Scientist: The target is a bacteriocin immunity protein: MKKKLTKEWLLENIYNLILDTNTPQSERELMLKAKMALENNDYYIPVAKELVSDISHLAINRKLSSETIAFYMALQKSPQLHNKIGPNTFLFF

The starting design is an 88-residue minibinder: SPEEKEKKALKKKLKKLIKIAEDLIEENKEIKEKKVQKKKRNLEERIAFVRKMITEDESVEMLKALVAAMKNIMGEFAEEVEKAKRNQ

The two are predicted to dock like this:
């Protein structure tokens, strides 16, 4: 589907997860943090990178909801979020 | 079934990632910097969780997320290791 990350797509997914009554509170809190960072700010790639990291940390020892998984996996398809060293080093394994 | 075959492949990939992660930890066990130690603990906790999840009947969707998060946590540890080596 879409390959390039846009601010609009990011906000749409964030809002959907915030408004979904089934979103666990810990996941909702991460989405609220990201929403606040994006409001009136075009500087969205670092926010998306931090959100991926935050979701990864939340997932260290617990299951994520299906809707958050879908969002998380879609975020990671964007090459704009990839680094040569660090979190992306193992994407190709 | 195709679904069960995919689950088996994802679990095999998770086992391979665990081995790589354990080797990475061992190779860098002498690095005592606080930021490296924090990422090491995160990675160790992730390994334990994934070992548990491999033994359970999880959806393909969940298994794919387990792989993605494992790679991200491994990457964070590797990044801190590289930063620490540059400061030597």
């Amino acid at each position: 589907m879409k390959k390039k990350l846009t601010k609009e797509w990011l906000l749409e997914n964030i809002y959907n997860l915030i408004l979904d009554t089934n979103t666990p509170q810990s996941e909702r809190e991460l989405m609220l943090k990201a929403k606040m960072a994006l409001e009136n700010n075009d500087y969205y790639i670092p926010v998306a990178k931090e959100l991926v990291s935050d979701i990864s940390h939340l997932a260290i020892n617990r299951k994520l909801s299906s809707e958050t998984i879908a969002f998380y996996m879609a975020l990671q398809k964007s090459p704009q979020l990839h680094n040569k060293i660090g979190p992306n080093t193992f994407l190709f394994f | 079934s195709p679904e069960e075959k995919e689950k088996k492949a994802l679990k095999k990939k998770l086992k391979k990632l665990i081995k790589i992660a354990e080797d990475l930890i061992e190779e860098n066990k002498e690095i005592k910097e606080k930021k490296v130690q924090k990422k090491k603990r995160n990675l160790e906790e992730r390994i334990a969780f994934v070992r548990k999840m491999i033994t359970e009947d999880e959806s393909v969707e969940m298994l794919k997320a387990l792989v993605a998060a494992m790679k991200n946590i491994m990457g964070e540890f590797a990044e801190e290791v590289e930063k620490a080596k540059r400061n030597q």

How does it sit?

Colleague: All structures and binding effects here are computed predictions, not laboratory measurements. The binder's second helix lies against the target's Ile60 through Lys63. Its third runs along the target's Ile69, Tyr72 and Met73 and hydrogen-bonds to Ser53, Ser56 and His57. Its first meets the target's terminal Phe93.

Scientist: In the binder, Arg46 touches the target's Ile60 and hydrogen-bonds to Ala59's backbone, Phe49 covers target residues Ile60 through Arg62, and Ala68 meets target Met73. How would you describe the impact of Arg46→Leu, Phe49→Tyr and Ala68→Phe on binding?

Colleague: Positive, the predictions say, making this the best design so far. Leu46 stays on Ile60, Tyr49 adds a hydrogen bond to the target's Lys63 backbone, and Phe68 spreads across its Tyr72, Met73 and Gln76. The extra bond and broader packing may help, but no single change can be credited.

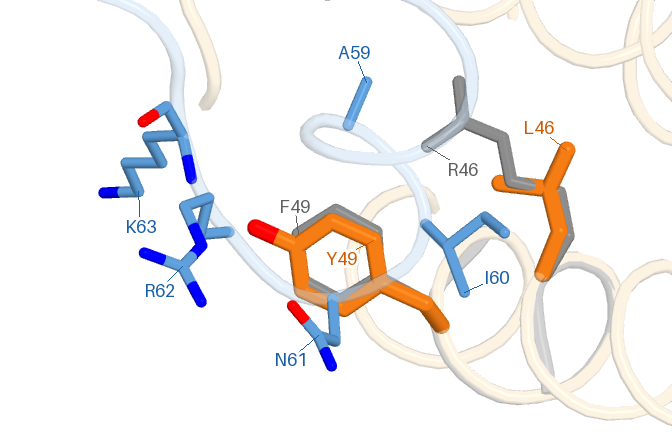
Phe49→Tyr and Arg46→Leu beside target Ala59 through Lys63, with old side chains gray, new ones orange and target residues blue. Dashes in these pictures mark polar contacts in a single prediction; the description keeps to bonds found in a majority of the models.

Scientist: Next to that Phe68, binder Ala69 makes a backbone hydrogen bond to target Tyr72. With Phe68→Ala and Ala69→Lys, would the complex be more or less stable?

Colleague: Much less stable, by prediction, with no reliable placement of the binder. A long, charged lysine may not fit so near the target's helices, though the ring is removed at the same time.

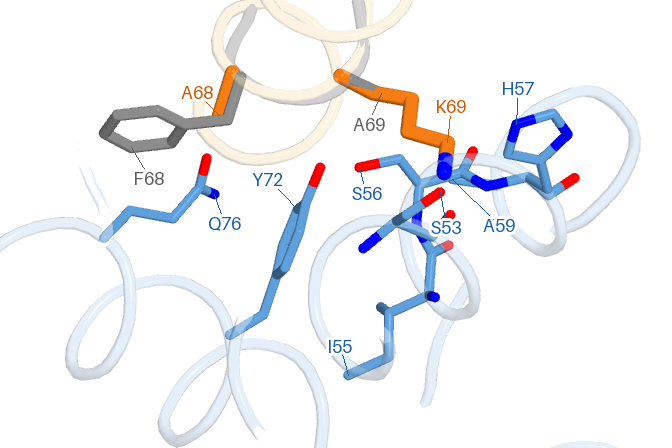
Phe68→Ala and Ala69→Lys, laid onto the earlier design's pose near target Ser56, Ala59, Tyr72 and Gln76.

Scientist: Binder Glu76 hydrogen-bonds to the target's Ser53 and His57. Does Glu76→Arg weaken the interaction?

Colleague: Yes, it is predicted to weaken it greatly. Arginine only grazes the target's Lys49 and Ser53, and both bonds disappear. This site probably suits a carboxylate that accepts hydrogen bonds, and Lys49 may repel a positive charge.

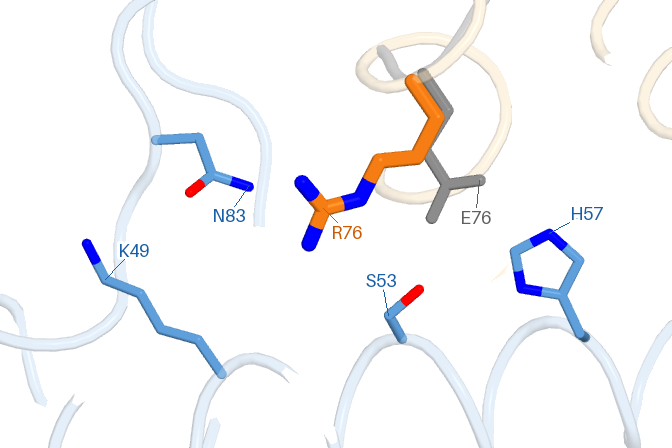
Glu76→Arg with target Lys49, Ser53 and His57.

Scientist: Binder Glu61 rests against target Ile69. What is the impact of Glu61→Phe?

Colleague: Strongly negative in the prediction, which finds no dependable bound arrangement. A ring beside isoleucine sounds reasonable, and there are no contacts to explain the result.

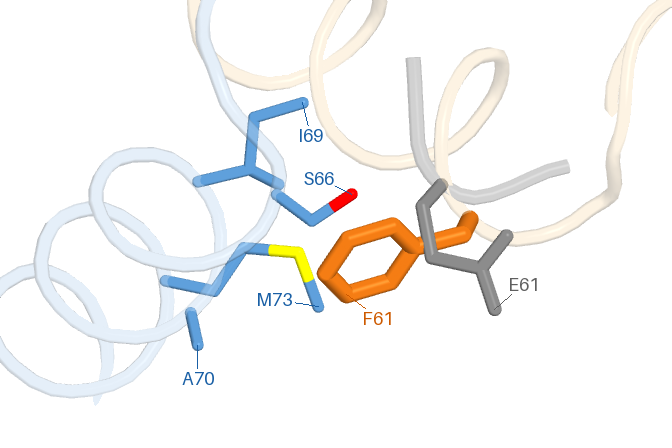
Glu61→Phe with target Ser66, Ile69, Ala70 and Met73.

Scientist: Binder Tyr49 spans the target's Ile60 through Lys63, while binder Asn72 hydrogen-bonds to target Ser56, Tyr72 and Gln76. Would Tyr49→Val with Asn72→Gln make the complex more or less stable?

Colleague: Less stable, as modelled. Val49 reaches only Ile60, and Gln72 lies against the target's Val52, Ser53 and Ser56 without the old hydrogen bonds. Either the reduced coverage or the overlong amide could be responsible.

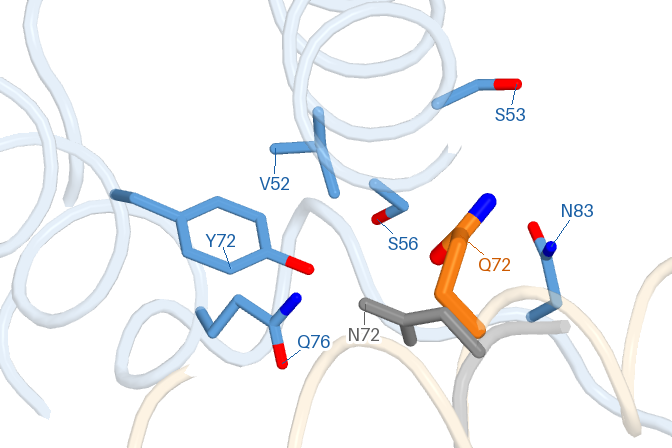
Asn72→Gln with target Val52, Ser53, Ser56, Tyr72 and Gln76.

Scientist: Binder Glu45 touches target Ile60 and hydrogen-bonds to Asn61, alongside binder Tyr49, and Ala69's backbone bonds to target Tyr72. Do Glu45→Val, Tyr49→Glu and Ala69→Gln weaken the interaction?

Colleague: Yes, the predicted loss is large, and the binder has no trustworthy position. Removing the ring and polar contacts from its second helix may contribute, as may crowding at its position 69.

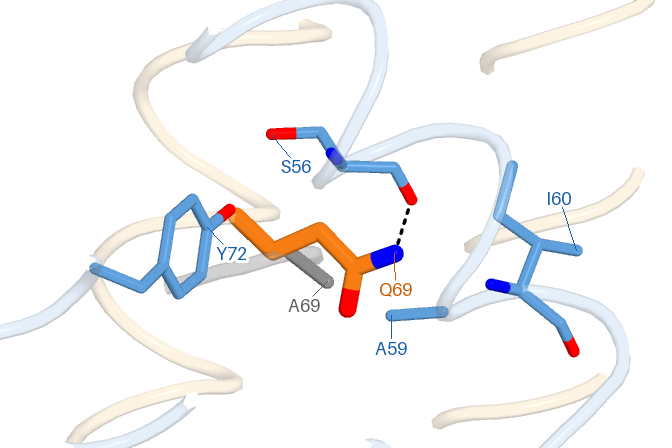
Ala69→Gln with target Ser56, Ala59, Ile60 and Tyr72.

Scientist: Back to binder Asn72, with its bonds to target Ser56, Tyr72 and Gln76. How does Asn72→Leu alone affect binding?

Colleague: The expected effect is very negative. Leucine touches Ser56, but its side chain cannot hydrogen-bond, and binder Phe68 loses contact with target Met73. Since leucine and asparagine are similar in size, polarity is probably what matters here.

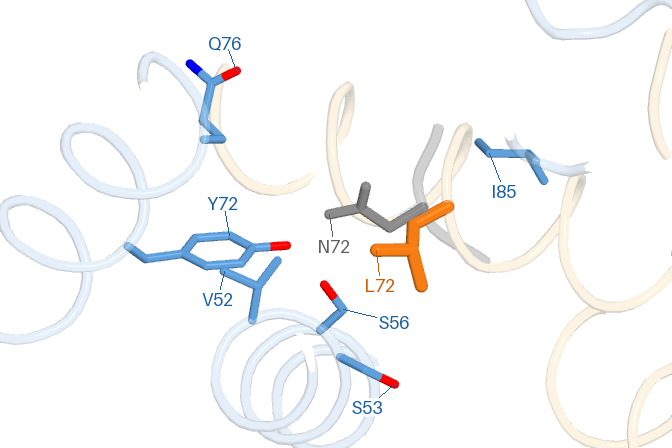
Asn72→Leu with target Ser56, Tyr72 and Gln76.

Scientist: Binder Met62 lies against the target's Lys63, Leu64 and Ile69, and binder Glu45 against target Ile60 and Asn61. If Glu45→Lys and Met62→Asp went in, would stability rise or fall?

Colleague: It is computed to fall. Lys45 just brushes Ile60 and loses the bond to Asn61, while Asp62 keeps only Lys63. Even beside a lysine, a short acid may be a poor substitute for methionine's nonpolar reach, though either change could cause the drop.

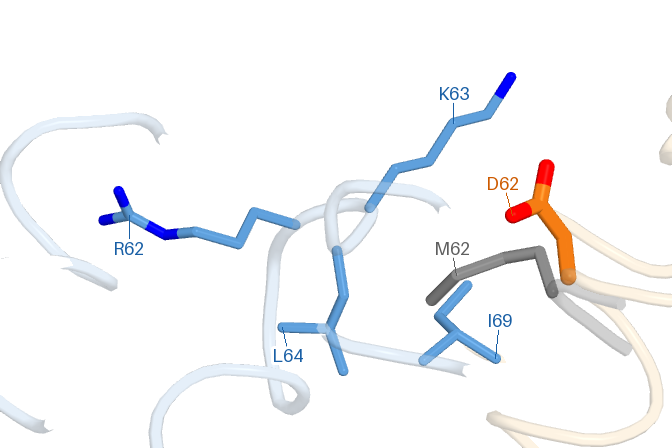
Met62→Asp with target Lys63, Leu64 and Ile69.

Scientist: In the binder, Leu24 has no lasting target contact, Tyr49 bonds to target Lys63's backbone, and Ala65 touches target Ile69 and Tyr72. Do Leu24→Ile, Tyr49→Arg and Ala65→Ser weaken the interaction?

Colleague: Yes, the modelled interaction weakens. Ile24 reaches target Phe90, Arg49 bonds to target Ala59's backbone instead, and Ser65 keeps only Ile69. Binder Glu45 also lets go of target Ile60 and Asn61, so the losses plausibly outweigh the gains.

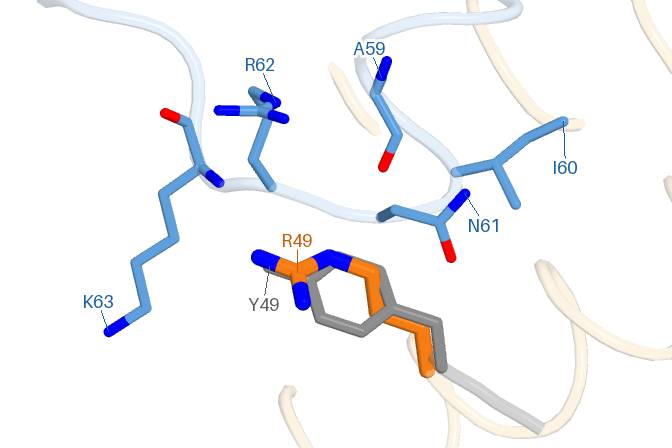
Tyr49→Arg with target Ala59 through Lys63.

Scientist: Binder Ala69 offers just its backbone bond to target Tyr72. How would you describe the impact of Ala69→Val?

Colleague: Positive, by prediction, and Val69 joins the best design so far. It keeps that bond and nestles against the target's Ser56, Ala59 and Tyr72, although binder Asn72 loses its bond to target Gln76. A compact nonpolar branch seems to fill a space that may be too tight for lysine or glutamine.

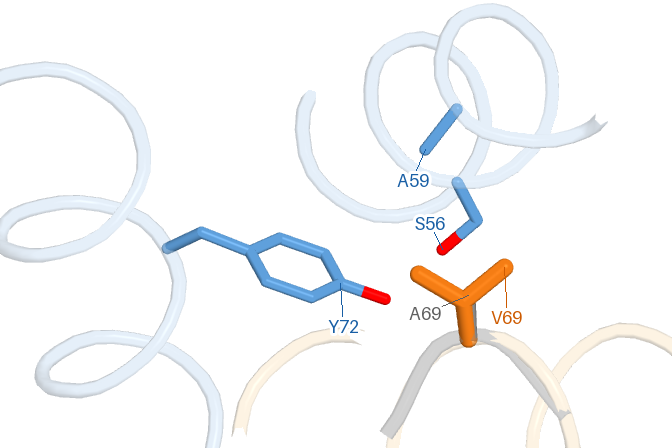
Ala69→Val with target Ser56, Ala59 and Tyr72.

Scientist: Binder Glu61 now only skims target Ile69, as Lys71 does the target's Pro87 and Phe90 through Phe93, and Glu79 its Ile85. Would Glu61→Tyr, Lys71→Trp and Glu79→Met leave the complex more or less stable?

Colleague: Far less stable, as computed. Tyr61 meets the target's Ser66, Ile69 and Ala70, Trp71 its Thr89, and Met79 its Asn83. But binder Met62 loses target Ile69, and binder Val69 loses target Ser56. The added bulk may disturb existing packing, and the result echoes the earlier ring at binder position 61.

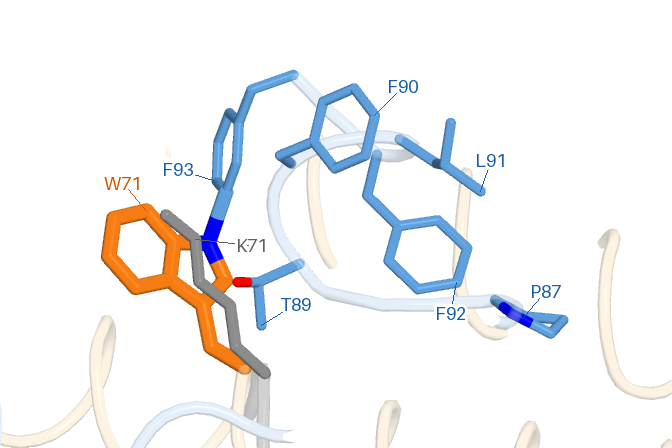
Lys71→Trp with target Pro87 and Thr89 through Phe93.

Scientist: At this point binder Ile20 has no persistent target contact, and binder Asn42 touches target Ile60. Do Ile20→Met and Asn42→Asp weaken the interaction?

Colleague: No, it is predicted to tighten, and both enter the best design so far. Met20 reaches target Phe90, while Asp42 keeps Ile60 and adds target His57. Flexible methionine suits an aromatic face and an acid can pair with histidine, so either might help.

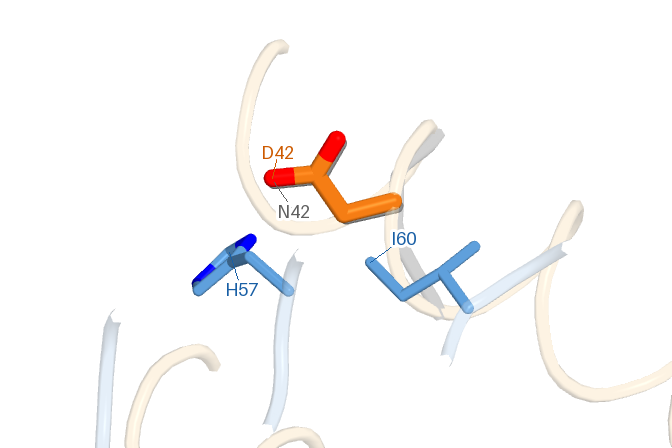
Asn42→Asp with target His57 and Ile60.

Scientist: So the binder has Met20 on target Phe90, Tyr49 bonded to target Lys63, and Phe68 across target Tyr72, Met73 and Gln76. What is the impact of Met20→Ile, Tyr49→Phe and Phe68→Ala?

Colleague: Negligible, the predictions suggest, so the best design so far stands. Ile20 grazes Phe90, Phe49 keeps its packing without the hydrogen bond, and Ala68 still meets Tyr72 and Met73. The hydroxyl at 49 and the ring at 68 look dispensable here. That hints that Leu46 and Asp42 matter in the earlier gains, and Lys69 in the earlier loss, though none is tested alone.

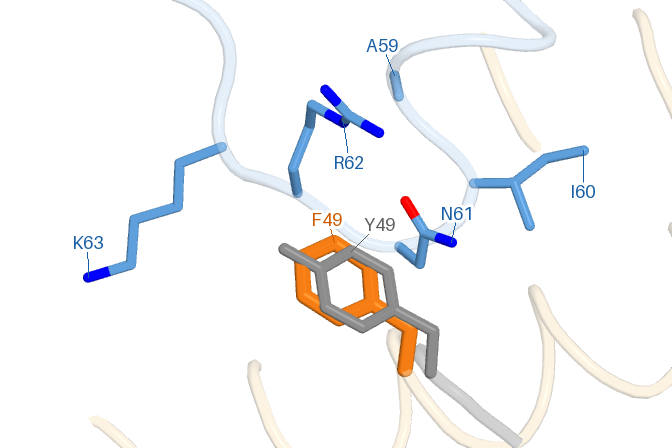
Tyr49→Phe with target Ala59 through Lys63.

Scientist: Binder Phe68 therefore remains on target Tyr72, Met73 and Gln76. With Phe68→Leu, would the complex be more or less stable?

Colleague: About equally stable, as modelled, and phenylalanine stays. Leucine covers the same residues, again suggesting that this patch does not require an aromatic partner.

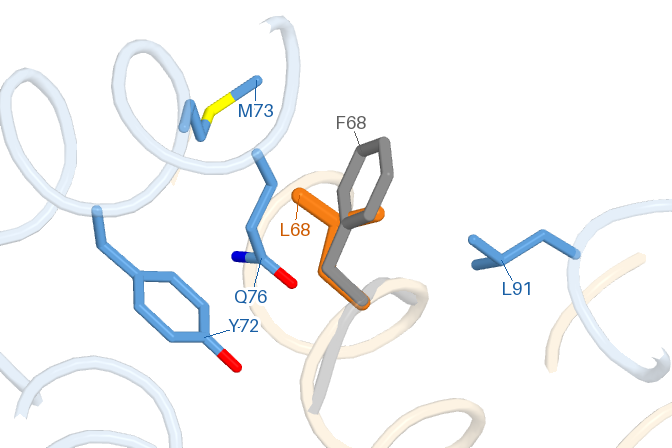
Phe68→Leu with target Tyr72, Met73 and Gln76.

Scientist: Binder Leu66 makes only glancing contact with target Ala59. Does Leu66→Val weaken the interaction?

Colleague: No, predicted binding is essentially unaffected, and leucine is retained. Valine has no regular target contact, and binder Met53 slips off target Lys63. Those contacts apparently contribute little.

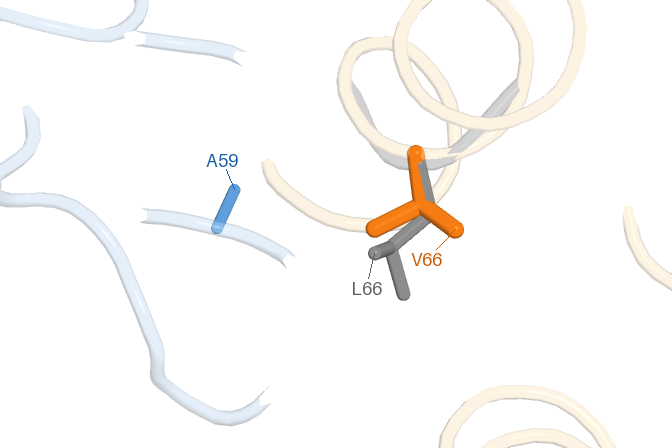
Leu66→Val with target Ala59.

Scientist: Binder Lys13 lightly brushes target Phe93. How would you describe the impact of Lys13→Glu?

Colleague: Negligible, by prediction, so lysine stays. Glutamate does not settle against the target, and the position is probably too peripheral for its charge to matter.

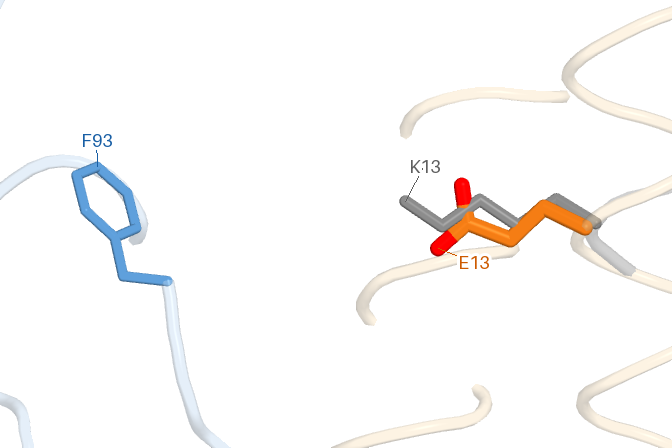
Lys13→Glu with target Phe93.

Scientist: Which design is best overall?

Colleague: The one carrying Ile20→Met, Asn42→Asp, Arg46→Leu, Phe49→Tyr, Ala68→Phe and Ala69→Val. It is predicted to bind far better than the start, with a confidently modelled interface.

Its sequence is: SPEEKEKKALKKKLKKLIKMAEDLIEENKEIKEKKVQKKKRDLEELIAYVRKMITEDESVEMLKALVFVMKNIMGEFAEEVEKAKRNQ

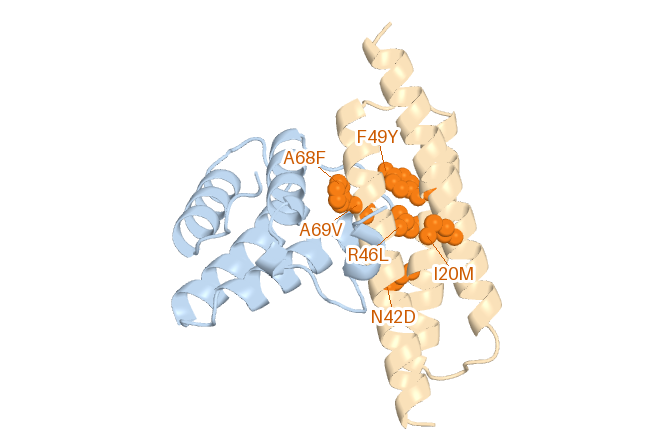
The whole final complex, with the target pale blue, the binder pale orange and side chains that differ from the start as orange spheres.

Scientist: What does this target want from a binder?

Colleague: The predictions favor close packing beside well-placed hydrogen bonds. On the binder's third helix, the clearest preferences are compact, nonpolar Val69 against target Ser56, Ala59 and Tyr72, the short amide of Asn72 bonding to target Ser56 and Tyr72, and acidic Glu76 bonding to target Ser53 and His57.

With less certainty, because the changes come in groups, they favor binder Asp42, Glu45, Leu46 and an aromatic ring at 49 around target Ile60, plus binder Met62 reaching target Lys63 and Ile69. Binder position 68 accepts nonpolar side chains of several sizes, and positions 13, 20 and 66 seem tolerant of the alternatives tried.

In the binder, they argue against arginine at 76, leucine at 72 and an aromatic ring at 61, and more tentatively against long polar side chains at 69, glutamine at 72 or losing the ring at 49.